The target was the putative transcriptional regulator YdeE from Pseudogracilibacillus auburnensis.

Target sequence: MEKQENDIHVSTKHAFHALGIKWEGTFVEAANGSIRTIQQDVKRRLHEIPHIVHPETLLGLSYHAVPDGSGFTHYSAVEVESVNQLPDGMMSISLPTLTYITYNHHKGQVIRESYNKVYDWIKCHNYEENNVNQLTHFEQYPMKQDPFDTDPEFMIMIPVKKVNLL

Starting minibinder sequence: MEENRLARKLYAIATGGEPEGDLSEEEVRELKRLVRRMPPSFLFQLGDHFSEEELEKLFEFMRRYQ

Predicted structure:
């Protein structure tokens, strides 16, 4: 009998398109607000994006695209039904069908502890991280939340695959 | 809650102080997991608490545990 904790779920999300702004930089730059500024830009420019599937949800997609490990790539984006036009300075991203472990981080919770719960759950339930296309982190933020909120809520999504099952 | 000990030691390192002792085995394991998995939400939180100079000190220390 499998038992899931409150807020931890296994979810398969079918392949989808997203449209948004690419950021590339260092960990210090990310901590200093440069990603959050891009998130504000996407929110301000939502009216330029046609066919938004979930206008209440901002996607944060992180990739380790720099080979020397000095930084990473982040896309601040929204899911779209199709990509017909690209607003200036925006780009499209396609993600394959993937299975995720999801966790809802609530205001007042400690971010490090939320991630530790998810990773411990993955290990204990015979999953392993799935690094397809070097996607390392997927977070979903409420669109109405200020990107600079110091006590945020958001959904953690870790791509996974089942280990050694027949 | 035990998270406060690691957080206090990291804070001391970032601000140029002396941490209150060496990291425990458990603290080292937790730090290594953190360094390998640097999610954007955690980076934002660090930026809420530290200046750029402090962040550079913190990340220099954390690189030892990659």
């Amino acid at each position: 009998m499998e038992k899931q904790e409150n807020d931890i779920h296994v979810s398969t999300k079918h392949a989808f398109h997203a449209l948004g702004i690419k950021w590339e930089g260092t960990f210090v730059e990310a901590a200093n607000g440069s990603i959050r500024t891009i998130q504000q830009d996407v929110k301000r420019r939502l009216h330029e994006i046609p066919h938004i599937v979930h206008p209440e949800t901002l996607l944060g997609l992180s990739y380790h695209a720099v080979p020397d490990g000095s930084g990473f790539t982040h896309y601040s984006a929204v899911e779209v039904e199709s990509v017909n036009q690209l607003p200036d300075g925006m780009m499209s991203i396609s993600l394959p069908t993937l299975t995720y472990i999801t966790y809802n981080h609530h205001k007042g919770q400690v971010i490090r502890e939320s991630y530790n719960k998810v990773y411990d759950w993955i290990k204990c339930h015979n999953y392993e991280e799935n690094n397809v296309n070097q996607l390392t982190h997927f977070e979903q933020y409420p669109m109405k939340q200020d990107p600079f909120d110091t006590d945020p809520e958001f959904m953690i999504m870790i791509p996974v695959k089942k280990v050694n099952l027949l | 809650m035990e998270e406060n000990r690691l957080a206090r030691k990291l804070y001391a390192i970032a601000t140029g102080g002396e941490p209150e002792g060496d990291l425990s085995e458990e603290e080292v394991r937790e730090l290594k997991r953190l360094v390998r998995r640097m999610p954007p939400s955690f980076l934002f939180q660090l930026g809420d608490h530290f200046s750029e100079e402090e962040l550079e000190k913190l990340f220099e220390f954390m690189r030892r545990y990659q």

All structures and outcomes described here were computed rather than measured, so every statement about binding is a prediction.

## Candidate 1

Combining p.Met1Arg, p.Leu43Phe and p.Gln45Asn in the binder gave a large predicted loss against the starting design, the initial parent. In helix 3, Leu43 had rested against target Phe27 and Phe72, and Gln45 against target Ile111; Met1 had no lasting contact. The candidate could not be placed reliably, leaving the cause unresolved.

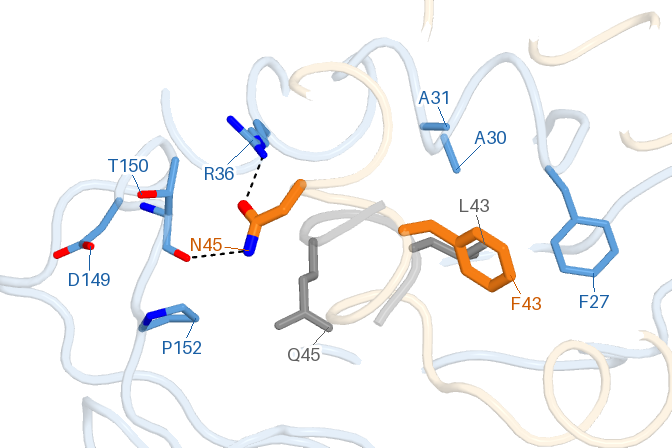
Changes p.Leu43Phe and p.Gln45Asn near target Phe27 and Arg36, with old side chains gray, new ones orange and target residues blue. These views use one predicted model apiece and draw its polar contacts as dashes; some don't hold up in repeat predictions, and the text doesn't count them.

## Candidate 2

With p.Phe44Val, the modelled interface deteriorated. The helix 3 phenylalanine had packed against target Ile35 and Arg36, with a backbone hydrogen bond to the latter. Valine, probably too short to span the site, kept only the Arg36 packing. Binder Ser41 also lost its backbone bond to target Glu139.

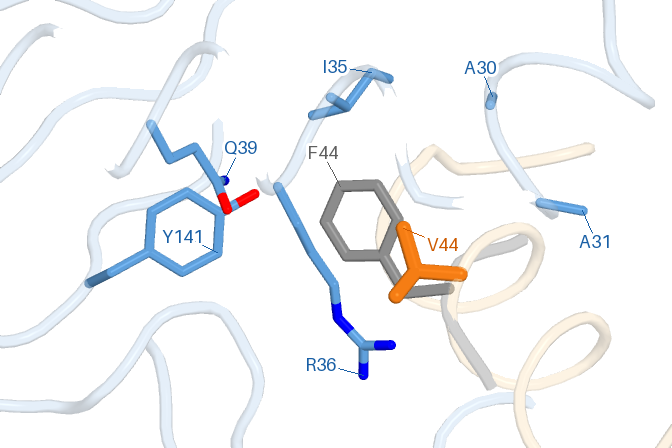
Change p.Phe44Val beside target Ile35 and Arg36.

## Candidate 3

The change p.Phe44Trp scored below the parent. The larger ring reached target Gly33, Phe148 and Thr150 and hydrogen-bonded to the Asp149 backbone, but left Ile35. Binder Glu30 and Asp48 lost their salt bridges to target Arg112 and Arg36, suggesting that the extra bulk came at a cost elsewhere.

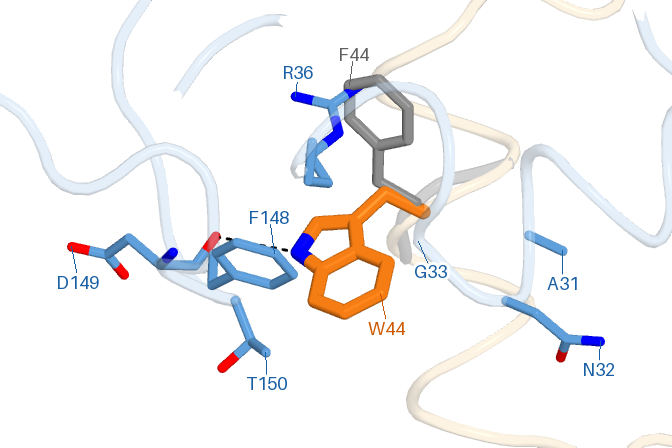
Change p.Phe44Trp among target Arg36, Phe148, Asp149 and Thr150.

## Candidate 4

Predicted binding was essentially unchanged by p.Arg37Tyr in helix 2. Tyrosine still lay against target Tyr119 and replaced the salt bridge to target Glu129 with packing and a hydrogen bond. A positive charge therefore seemed dispensable here. The parent was retained.

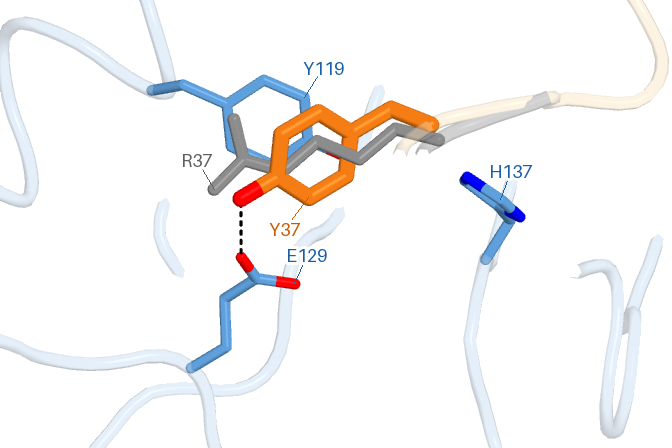
Change p.Arg37Tyr beside target Tyr119 and Glu129.

## Candidate 5

Introducing p.Gly47Ile into helix 3 was predicted to impair binding severely. Glycine had only grazed target Ala31. Isoleucine pressed against target Ala30 and Ala31, and the binder shifted, separating its Asp48 from target Thr150 and its Phe59 from target Val28. The branched side chain apparently lacked room.

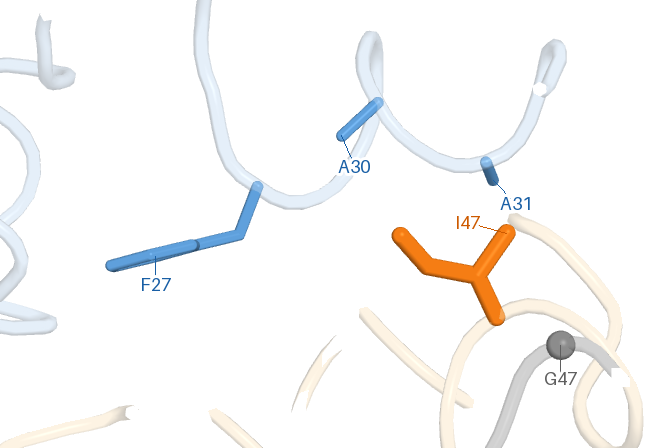
Change p.Gly47Ile facing target Ala30 and Ala31.

## Candidate 6

Together, p.Leu34Pro, p.Ser41Glu and p.Gly47Glu scored far below the parent. Pro34 kept leucine's contact with target Arg112, although proline may have strained helix 2. Glu41 exchanged serine's hydrogen bonds to target Glu139 for one to Tyr141, bringing an acid near an acid. Glu47 formed a salt bridge with target Arg36 but added bulk beside Ala31. Their effects could not be separated.

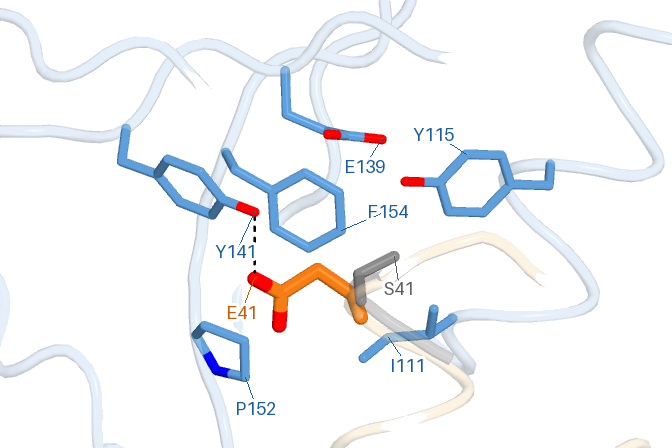
Change p.Ser41Glu near target Glu139, Tyr141 and Phe154.

## Candidate 7

The set p.Glu30Pro, p.Pro40Tyr and p.Glu56Ile reduced predicted binding. Pro30 gave up the salt bridge to target Arg112, and Ile56 only brushed target Val28, against which glutamate had packed. Tyr40 kept proline's contact with target His74 but traded His137 and Glu139 for Ile35 and a hydrogen bond to the Arg36 backbone. Any of the three could have contributed.

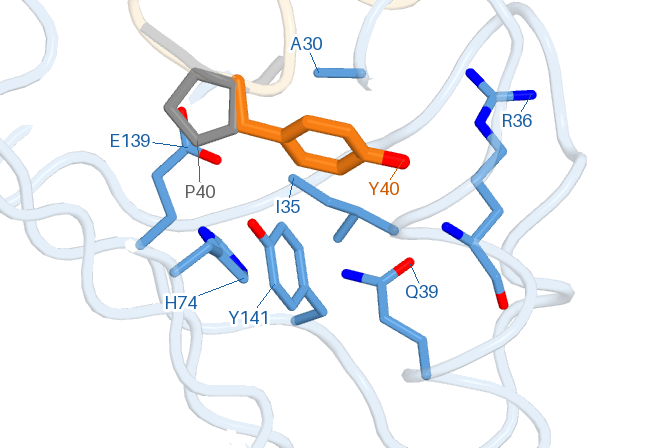
Change p.Pro40Tyr near target Ile35, Arg36 and His74.

## Candidate 8

A predicted loss followed p.Phe44Leu. Like valine, leucine touched target Arg36 but lost the backbone bond to it and the packing against Ile35. Hydrophobicity alone seemed insufficient: phenylalanine's size and flat shape apparently fitted better than either aliphatic residue or tryptophan.

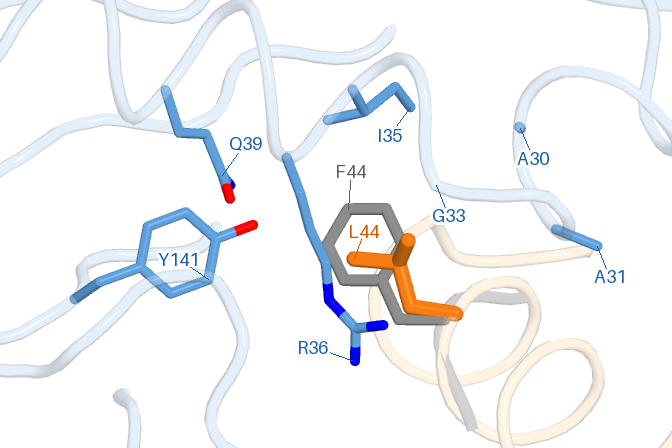
Change p.Phe44Leu beside target Ile35 and Arg36.

## Candidate 9

The modelled interface deteriorated sharply with p.Pro40Arg. Proline, at the start of helix 3, had nestled against the target's strand residues His74, His137 and Glu139. No dependable arrangement emerged with arginine, whose long, charged side chain may have been hard to accommodate there despite the nearby acid.

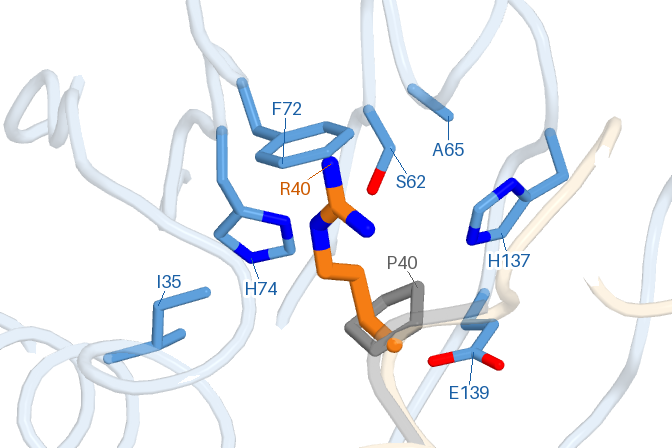
Change p.Pro40Arg among target His74, His137 and Glu139.

## Candidate 10

Predicted binding was greatly reduced by p.Pro39Asp, p.Asp48Glu and p.Leu55Ile together. In the parent, the loop residue Pro39 had met target Tyr115 and His137, Asp48 had paired with target Arg36, and Leu55 had touched target Ala31. Placing a charge against aromatic rings was one plausible cost, but the complex was too uncertain to show new contacts.

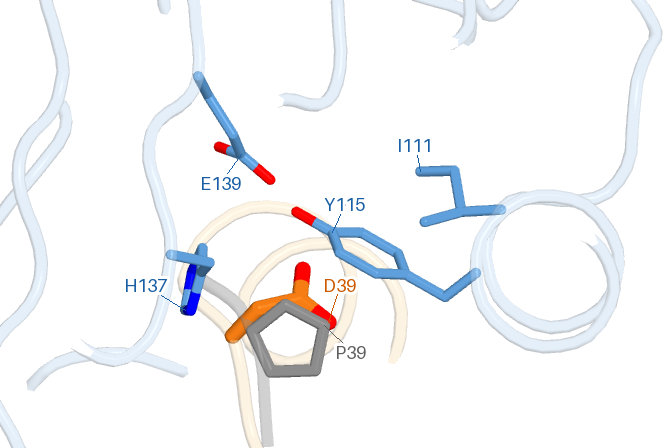
Change p.Pro39Asp near target Tyr115 and His137.

## Candidate 11

The single change p.Gly47Leu produced a large predicted loss. No convincing binding position was found. As with isoleucine, the likely explanation was that helix 3 passed too close to target Ala31 to admit a bulky side chain.

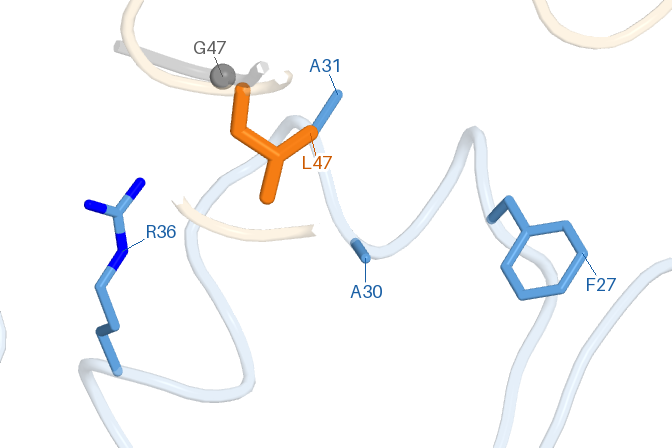
Change p.Gly47Leu facing target Ala30 and Ala31.

## Candidate 12

A candidate bearing p.Glu3Pro, p.Phe42Leu and p.Asp48His scored below the parent. Pro3 removed a like-charge approach to target Glu113, and Leu42 met target Arg112 where phenylalanine had skimmed Ile111. His48 kept the contact with target Thr150 but not the salt bridge to Arg36, while binder Phe44 lost its hold on target Ile35. These losses may have outweighed any relief of repulsion.

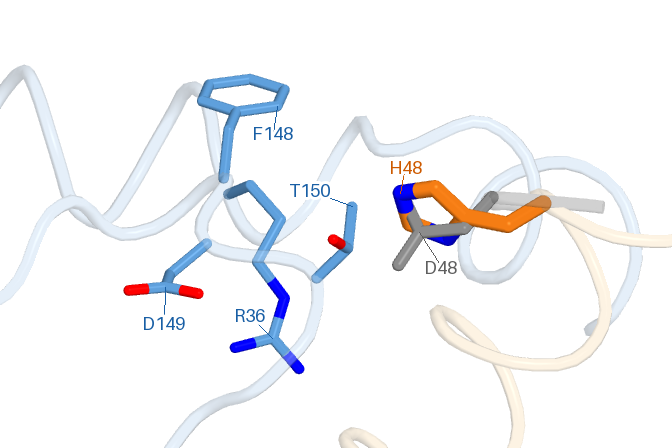
Change p.Asp48His near target Arg36 and Thr150.

## Candidate 13

Shortening a helix 4 side chain with p.Glu56Asp left predicted binding about the same. Aspartate scarcely reached target Val28, against which glutamate had rested, so that contact probably mattered little. The change was not kept.

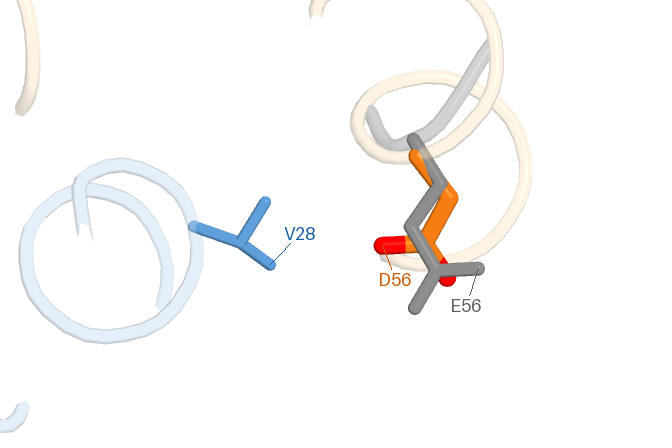
Change p.Glu56Asp beside target Val28.

## Candidate 14

With p.Leu6Phe, p.Arg37His and p.Arg63Leu, the modelled interface improved, and this candidate became the parent. Positions 6 and 63, in helices 1 and 4, had made no lasting contacts. Phe6 now lay against target Arg112, a pairing that can allow cation–π attraction, and Leu63 against nonpolar target Phe27 and Pro67. His37 kept the Tyr119 contact, replaced the Glu129 salt bridge with a hydrogen bond, and added packing and a backbone bond to target His137. No change could be credited alone.

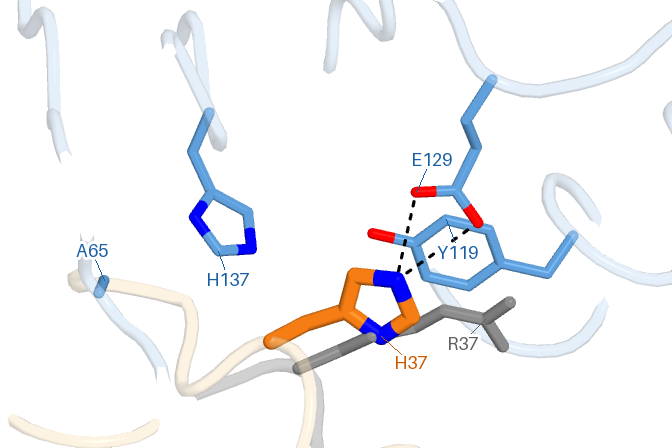
Change p.Arg37His among target Tyr119, Glu129 and His137.

## Candidate 15

Adding p.Glu2Lys, p.His37Ser and p.Gly47Ala was predicted to impair binding heavily relative to the new parent. Lys2 lost glutamate's faint contact with target Val110. Ser37 hardly reached target Tyr119 and His137 and no longer bonded to Glu129. Ala47 pressed on target Ala31, which binder Leu55 ceased to touch. Lost packing at 37 and crowding at 47 were both plausible causes.

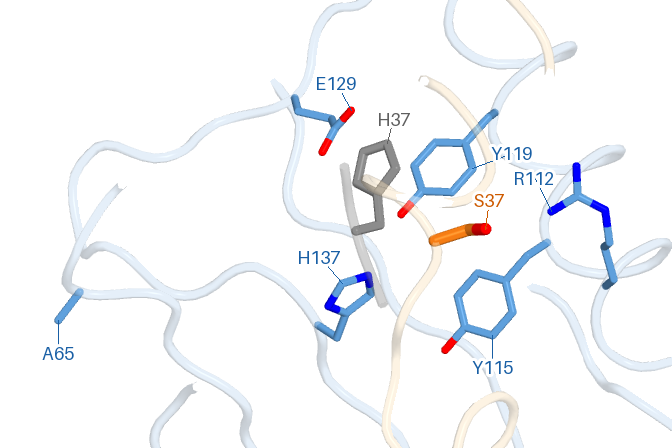
Change p.His37Ser near target Tyr119, Glu129 and His137.

## Candidate 16

The change p.Pro40Val yielded a predicted gain and was kept. Valine preserved the packing against target His74, gave up that against His137 and Glu139, and made a backbone hydrogen bond to His137, while binder His37 lost its own. Binder Phe44 also reached target Gln39. Valine is compact and, unlike proline, has a backbone NH, which may explain the benefit.

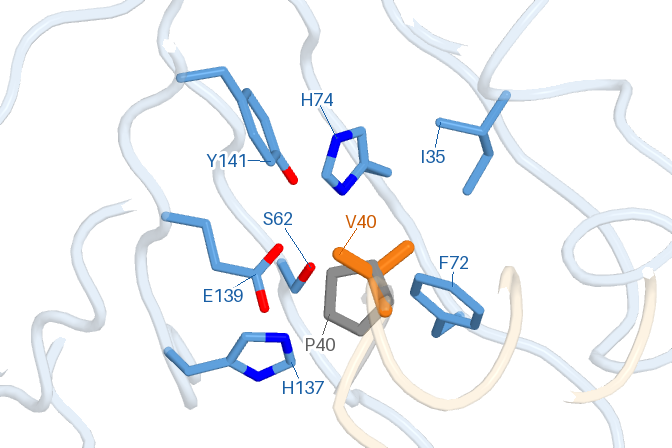
Change p.Pro40Val among target His74, His137 and Glu139.

## The resulting design

The best design carried p.Leu6Phe, p.Arg37His, p.Pro40Val and p.Arg63Leu. It scored far above the starting design, and its interface was modelled with confidence.

Final sequence: MEENRFARKLYAIATGGEPEGDLSEEEVRELKRLVRHMPVSFLFQLGDHFSEEELEKLFEFMLRYQ

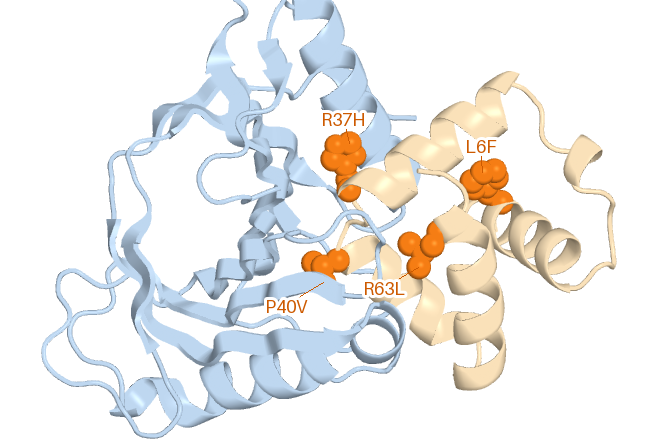
The whole final complex, with the target pale blue, the binder pale orange and side chains differing from the start shown as orange spheres.

## What the target preferred

The predictions favored a closely fitted binder helix 3: compact, nonpolar valine at 40 against target His74, phenylalanine at 44 against target Ile35 and Arg36, and glycine at 47 opposite target Ala31. Binder Ser41 bonded to target Glu139, Asp48 paired with target Arg36, and Pro39 and Leu43 met target aromatic rings, although these four were altered only in combinations.

Around this core, binder position 37 appeared to suit a side chain able to pack against target Tyr119 and bond to Glu129, charged or not. The best model also flanked target Arg112 with binder Phe6 and Glu30, and covered target Phe27 with hydrophobic binder Met38, Leu43, Phe59 and Leu63.

The predictions argued most clearly against bulk at binder position 47, arginine at 40, and smaller aliphatic residues or tryptophan at 44. New contacts did not help when they came at the expense of the existing fit.